The target was the Pyridoxamine 5'-phosphate oxidase Alr4036 family FMN-binding domain-containing protein from Zhouia.

Target sequence: MIPDILEIIKTELTKGTTVEGHPFRLCAMATVGINHTARIRTVVLRDVDENLNLTFYTDKRTKKITHIRENKNVSLLFYHPGIRTQLRIEGFAMIEENESVIQDLWSKIHKDAQKDYTSAEAPGTKIGDPDFITHLEDEHYFTVIRVLSQKIDYFELKPKKHVRAAFSFEDGYKWNGTFLVP

Starting minibinder sequence: GLTANQLVDLIYQSGASGALVIQAQLANNGAQQVDRHATRESKREFRRTARKLQRMGAKVKDQKIRALVAELIEVLKEIVARGIRKARERGEN

Structure prediction before any mutation:
């Protein structure tokens, strides 16, 4: 039943933000590179809202931020090996610009995790010794990505009967779903 | 002037609903497709997404957001016009 699949998607994404060790904690985020190349990296799912919009944290100096500013189209790939389910979400990435929202989220990040956003050199900078990284005391490059989800592709591997379904958020308030050939 | 990408950003930053922002970006994607490859199909798709964006924008009470959507539609029409001119110069339709 299509409504049951949508409920599974909501439940598993929510578990990705709340249940330790859940596979949907991590996903691959694809962005369009400057020269139209495919660019991809692992990101950490931080929040899911009632419309399946997704929140991620990152350093504003990263290439994914540059990519998103030039082209908002993104694709996300989640895989849960325990239920043999792949979830692909396509949507539009927006960068949070409200400083009070950013500061509120920043204040809630554990101090050890805050260091992910305070290195003096940008992520990806060449270094000679991985143990020697300078961190800023009173500055951070923390930023927030909101993905406005538009399409979802659900693919579940079952021993005798795979299930594939597509969902679109084109009506402005609900997901419309249909089964696909696997 | 502001680019289509900047106008979508401003619509989002101004507090527009997620649905309106999604439609704005769908229309932008459609305009970019016509700019890259103007065909009967890509032009039809742009008209569909832009018309829906226009209808959704007309229902928004916030005057700033309505104005941003109107400006976006005008920018997208210019992008489409450019794509059509390029196709005519190459003998494509």
């Amino acid at each position: 039943m299509i409504p049951d699949i949508l409920e599974i998607i909501k439940t598993e994404l929510t578990k990705g933000t709340t249940v330790e060790g859940h596979p949907f904690r991590l996903c691959a985020m694809a962005t369009v590179g400057i020269n139209h190349t495919a660019r991809i990296r692992t990101v950490v799912l931080r929040d899911v809202d009632e419309n399946l919009n997704l929140t991620f944290y990152t350093d504003k100096r990263t290439k994914k931020i540059t990519h998103i500013r030039e082209n908002k189209n993104v694709s996300l790939l989640f895989y849960h090996p325990g239920i043999r389910t792949q979830l692909r979400i396509e949507g539009f990435a927006m960068i949070e610009e409200n400083e009070s929202v950013i500061q509120d989220l920043w204040s809630k990040i554990h101090k050890d995790a805050q260091k992910d956003y305070t290195s003096a050199e940008a992520p990806g900078t060449k270094i000679g010794d991985p143990d020697f990284i300078t961190h800023l005391e009173d500055e951070h490059y923390f930023t927030v990505i909101r993905v406005l989800s538009q399409k979802i592709d659900y693919f579940e591997l079952k021993p005798k009967k795979h299930v594939r379904a597509a969902f679109s958020f084109e009506d402005g308030y609900k997901w419309n779903g249909t089964f696909l050939v696997p | 002037g502001l680019t289509a990408n900047q106008l979508v950003d401003l619509i989002y930053q101004s507090g527009a609903s997620g649905a309106l922002v999604i439609q704005a970006q769908l229309a932008n994607n459609g305009a970019q497709q016509v700019d890259r490859h103007a065909t009967r199909e890509s032009k039809r798709e742009f008209r569909r997404t832009a018309r829906k964006l226009q209808r959704m924008g007309a229902k928004v009470k916030d005057q700033k957001i309505r104005a941003l959507v109107a400006e976006l539609i005008e920018v997208l029409k210019e992008i489409v016009a450019r794509g059509i001119r390029k196709a005519r110069e190459r003998g494509e339709n």

Nothing was tested at the bench: the structures and all effects on binding were predicted by a model.

The first step, I22R in the binder's helix 2, improved predicted binding over the starting design. The isoleucine had rested against target residues F92, L148 and F169. Arginine kept those contacts and added hydrogen bonds to the target's N53 and the backbone of S149, probably gaining by pairing a greasy stem with a polar tip. Elsewhere, binder V8 reached target M94 and binder K52 formed a salt bridge with target D171, while binder A19 left target G172. This design became the reference, the best so far and the basis for further replacements.

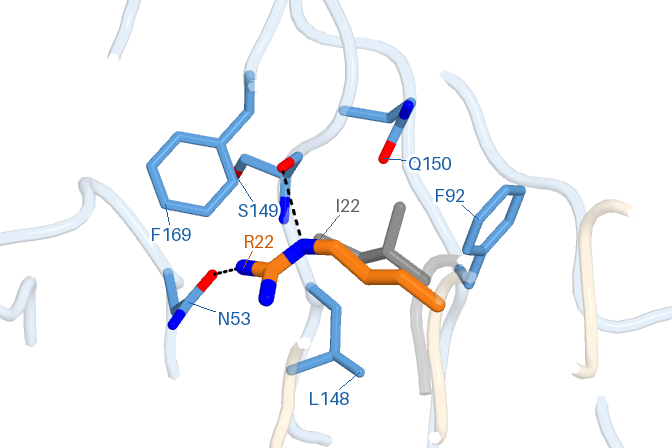
I22R, with the old side chain in gray, the new one in orange, and target residues N53, F92, L148, S149, Q150 and F169 in blue. Throughout, dashed lines are the polar contacts of just the one model drawn; only those that persist from model to model count as bonds in the text.

With R47E, in helix 3, predicted binding was essentially unchanged. Neither side chain made a lasting contact with the target, which likely explains why even a reversal of charge mattered so little. The reference kept R47.

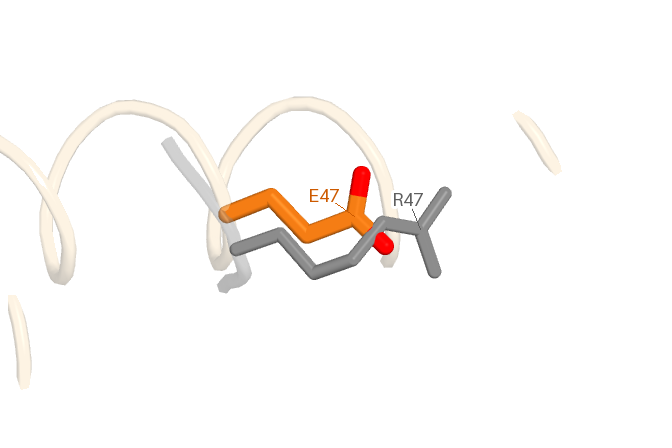
R47E, with no target residue near enough to be drawn.

R22F was predicted to impair binding severely. The model could not place this variant on the target with confidence, so there were no new contacts to read. Phenylalanine might seem a natural partner for the target's F92 and F169, but its rigid ring cannot supply the hydrogen bonds that arginine made to N53 and S149. R22 stayed.

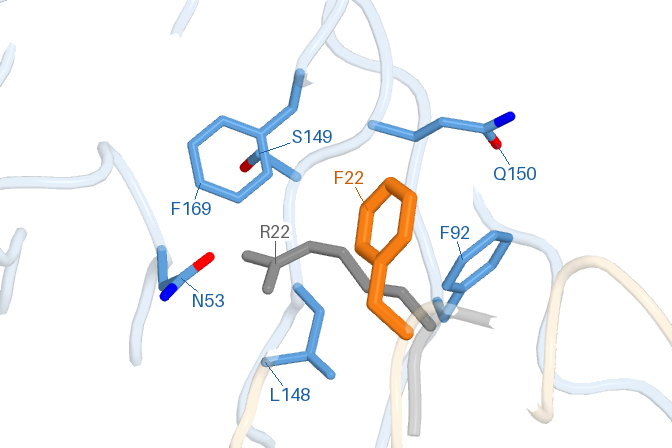
R22F beside target residues N53, F92, S149 and F169.

R22L, at the same position, was also expected to be a much weaker binder than the reference, and it had no reliable bound structure. Leucine likewise lacks a polar tip. That cannot be the whole explanation, since the starting design had docked with an equally nonpolar isoleucine, so side-chain shape may have mattered too. The replacement was dropped.

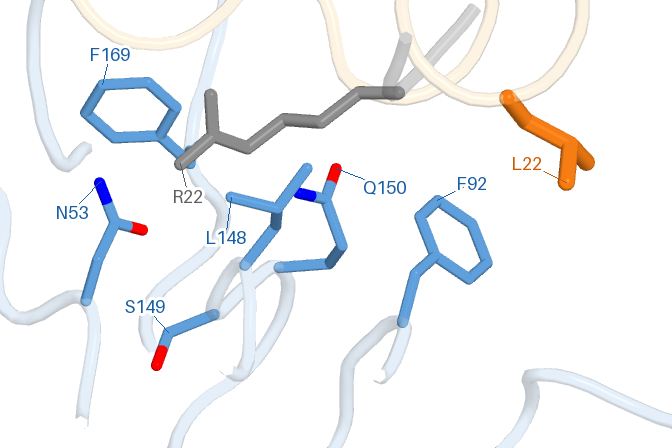
R22L among target residues N53, F92, L148 and F169.

The next step made N29K, further along helix 2, and predicted binding was sharply reduced. The asparagine had formed a hydrogen bond with target N73, whereas the lysine variant's position on the target was uncertain. A long, positively charged side chain was plausibly a poor substitute for a short amide that can both donate and accept hydrogen bonds. N29 was retained.

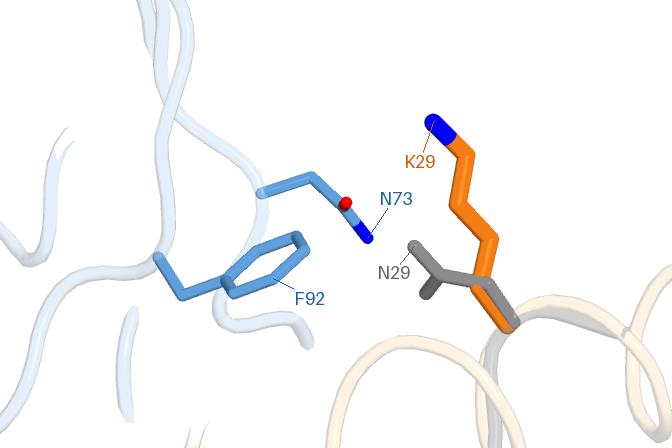
N29K laid onto the reference's pose, near target residues N73 and F92.

Y12F, in helix 1, left predicted binding about the same. Phenylalanine preserved the ring's contact with target M94 and also touched target R146, while binder R22 lost contact with target L148. The tyrosine hydroxyl thus appeared dispensable in this design, but removing it brought no advantage, and the reference kept Y12.

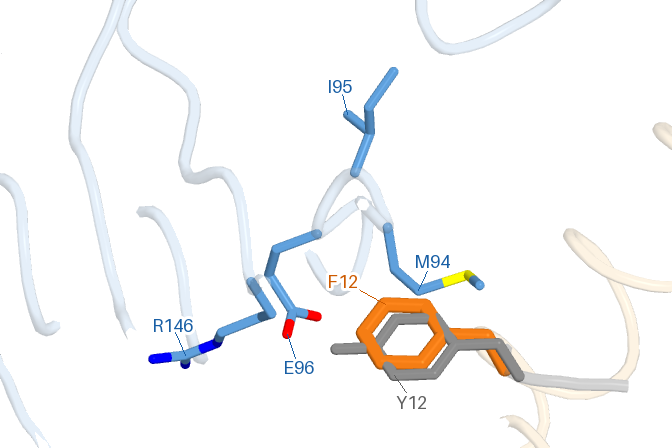
Y12F with target residues M94, I95, E96 and R146.

V21W, in helix 2, greatly reduced predicted binding. Valine had nestled against the target's M94 and L148, and tryptophan extended to K72 and F92 as well. However, binder V8 lost target M94, and binder R22 lost both its hydrogen bond to target N53 and its contact with target L148. The large ring seemed to gain its contacts at its neighbors' expense, and it was not kept.

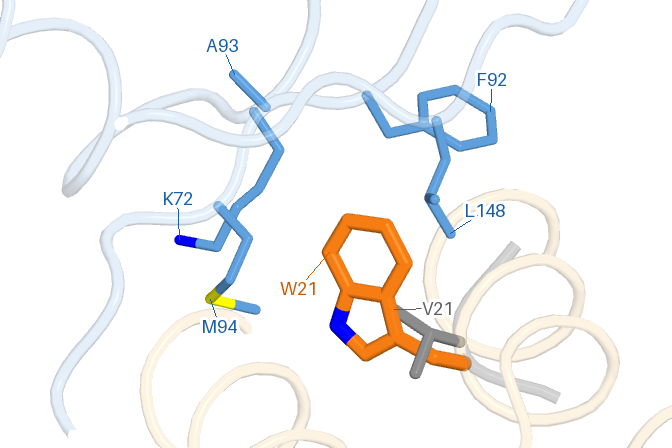
V21W with target residues K72, F92, M94 and L148.

Q25H, one turn along the same helix, was predicted to impair binding. Histidine lay against target K72 and F92, as glutamine had, and added M94. Meanwhile binder V8 came away from target K72 and M94, and binder R22 lost its hydrogen bond to target N53. The stiffer ring may have disturbed the seating of both helices. The reference retained Q25.

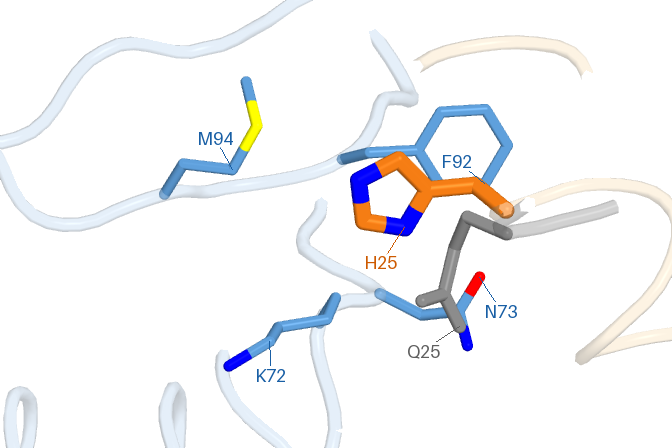
Q25H beside target residues K72, N73, F92 and M94.

The replacement D9I, in helix 1, gave what was expected to be a far weaker binder. Aspartate had formed a salt bridge with target K72, and no dependable complex emerged with isoleucine. A hydrocarbon side chain cannot balance the lysine's charge, suggesting that this pairing helped anchor the helix. D9 remained.

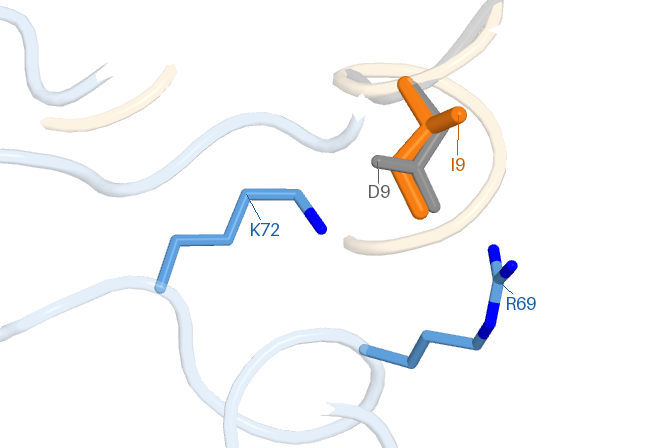
D9I laid onto the reference's pose, with target residues R69 and K72.

The replacement G18D, in helix 2, was predicted to improve binding. Glycine had only grazed target L148. Aspartate settled against that leucine and formed a salt bridge with target R146, although it also sat near the negatively charged target D49, and binder R22 gave up its own contact with L148. The new interactions apparently outweighed those costs, and replacing a flexible glycine may also have steadied the helix. The G18D/I22R design became the reference.

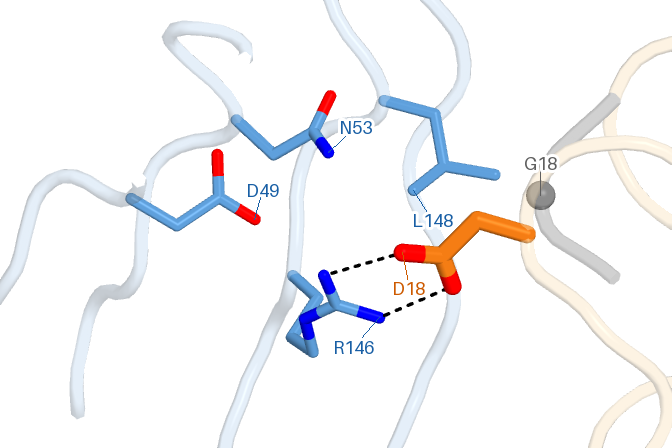
G18D among target residues D49, N53, R146 and L148.

On this new reference, N29S reduced predicted binding. The hydrogen bond to target N73 disappeared, and serine found no stable contact in its place. Serine can form hydrogen bonds, but it was probably too short to span this gap. The asparagine was kept.

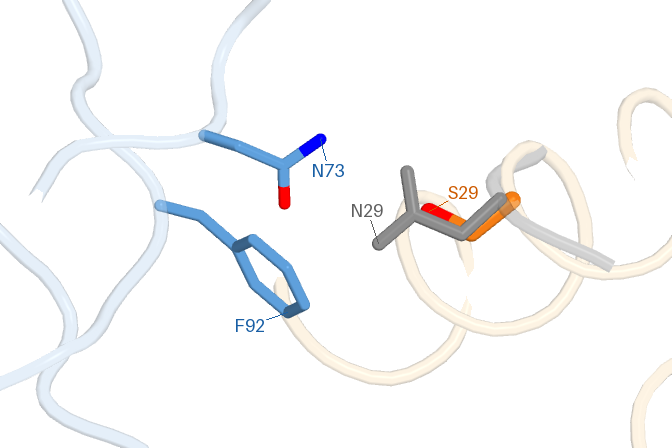
N29S near target residues N73 and F92.

V8W, in helix 1, was expected to make a weaker binder. Tryptophan touched the same target residues as valine, K72 and M94, while binder N5 gained packing against target K72 and binder R22 regained target L148. These contacts did not explain the decline, though the bulky ring may have fitted awkwardly. V8 stayed in the reference.

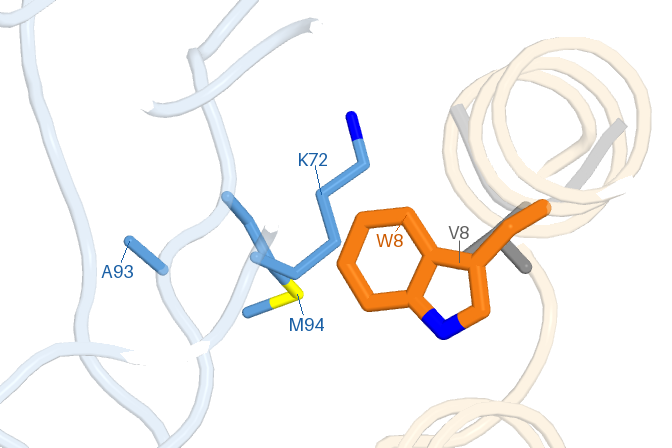
V8W with target residues K72, A93 and M94.

V21W was then tried with D18 present, and predicted binding was again greatly reduced. Tryptophan added target F92 to valine's partners, M94 and L148. This time binder R22 kept its hydrogen bond to target N53 and even regained target L148, so losing that bond could not explain both results. In both steps binder V8 lost target M94, pointing to crowding around the methionine as a possible common cause. The valine was retained.

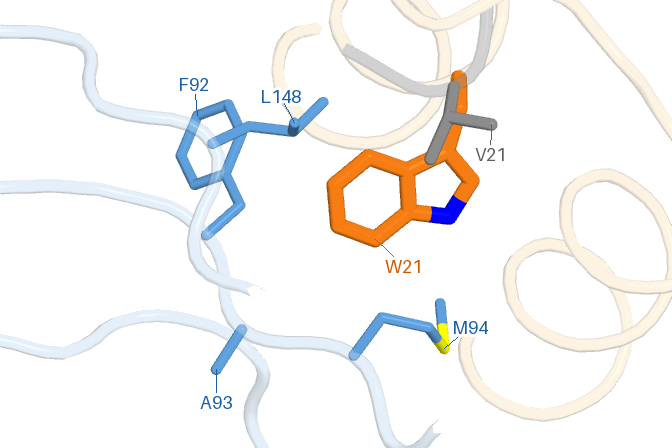
V21W beside target residues F92, A93, M94 and L148.

Q25K was predicted to impair binding heavily, and the model settled on no trustworthy arrangement of the two proteins. Glutamine had lain against target K72 and F92, so a lysine here might have been repelled by K72. Together with the histidine result, this suggested that the site suited a flexible, neutral side chain. Q25 remained.

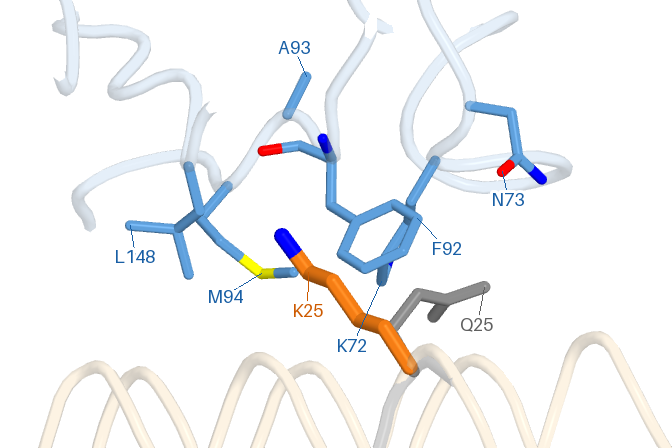
Q25K laid onto the reference's pose, with target residues K72, N73, F92 and M94.

After N29D, predicted binding was effectively unchanged. Aspartate is nearly the same size and shape as asparagine, and it preserved the hydrogen bond to target N73. Set beside the serine and lysine results, this implied that the position needed a hydrogen-bond acceptor of suitable reach. With no clear gain, the reference kept N29.

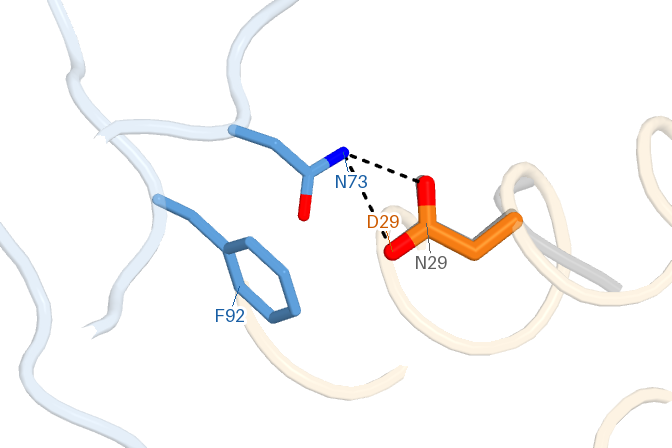
N29D with target residues N73 and F92.

R22F, now made with D18 present, was once more expected to give a much weaker binder. In this reference, arginine formed hydrogen bonds with target N53 and Q150 and leaned on target F92, Q150 and F169. The phenylalanine variant could not be positioned reliably, so adding D18 had apparently not made the arginine expendable. The replacement was discarded.

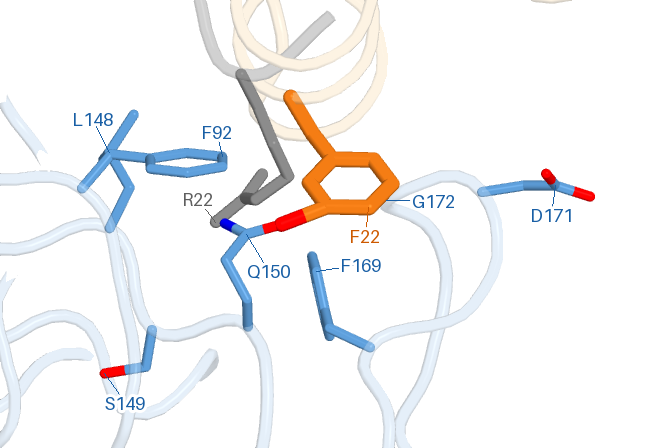
R22F among target residues F92, L148, Q150, F169 and D171.

The best design overall was G18D/I22R. It had a confidently modelled interface and was expected to be a far stronger binder than the starting design.

Final sequence: GLTANQLVDLIYQSGASDALVRQAQLANNGAQQVDRHATRESKREFRRTARKLQRMGAKVKDQKIRALVAELIEVLKEIVARGIRKARERGEN

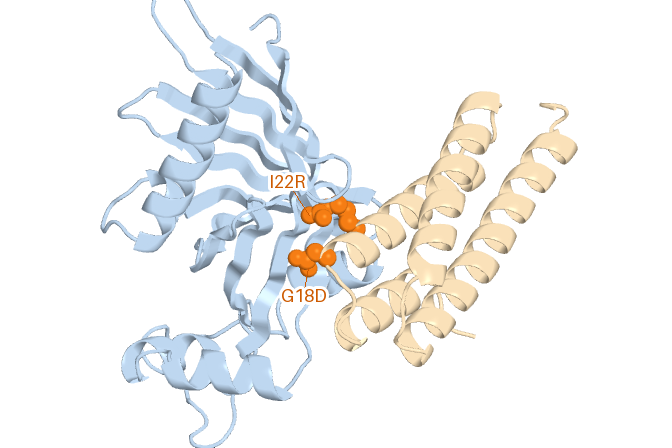
The whole final complex, with the target in pale blue, the binder in pale orange, and the side chains changed by G18D/I22R as orange spheres.

The predictions favored a binder whose first two helices covered the target's hydrophobic strand residues F92, M94, L148 and F169 while pairing with the polar groups around them. On binder helix 2, this meant arginine at 22, combining packing with hydrogen bonds to target N53 and Q150, and aspartate at 18, facing target R146. It also meant a compact valine at 21, a neutral glutamine at 25, and asparagine or aspartate at 29 to reach target N73. On helix 1, the predictions favored valine at 8, aspartate at 9 for target K72, and either tyrosine or phenylalanine at 12 against target M94. Binder N5, Q13 and L26 also contacted the target but were never varied, so their preferences remained unknown.

The replacements to avoid, on these predictions, were tryptophan at binder positions 8 or 21, nonpolar side chains at 9 or 22, histidine or lysine at 25, and serine or lysine at 29. Touching more of the target was not enough: both predicted gains came from side chains that combined packing with a new polar partner.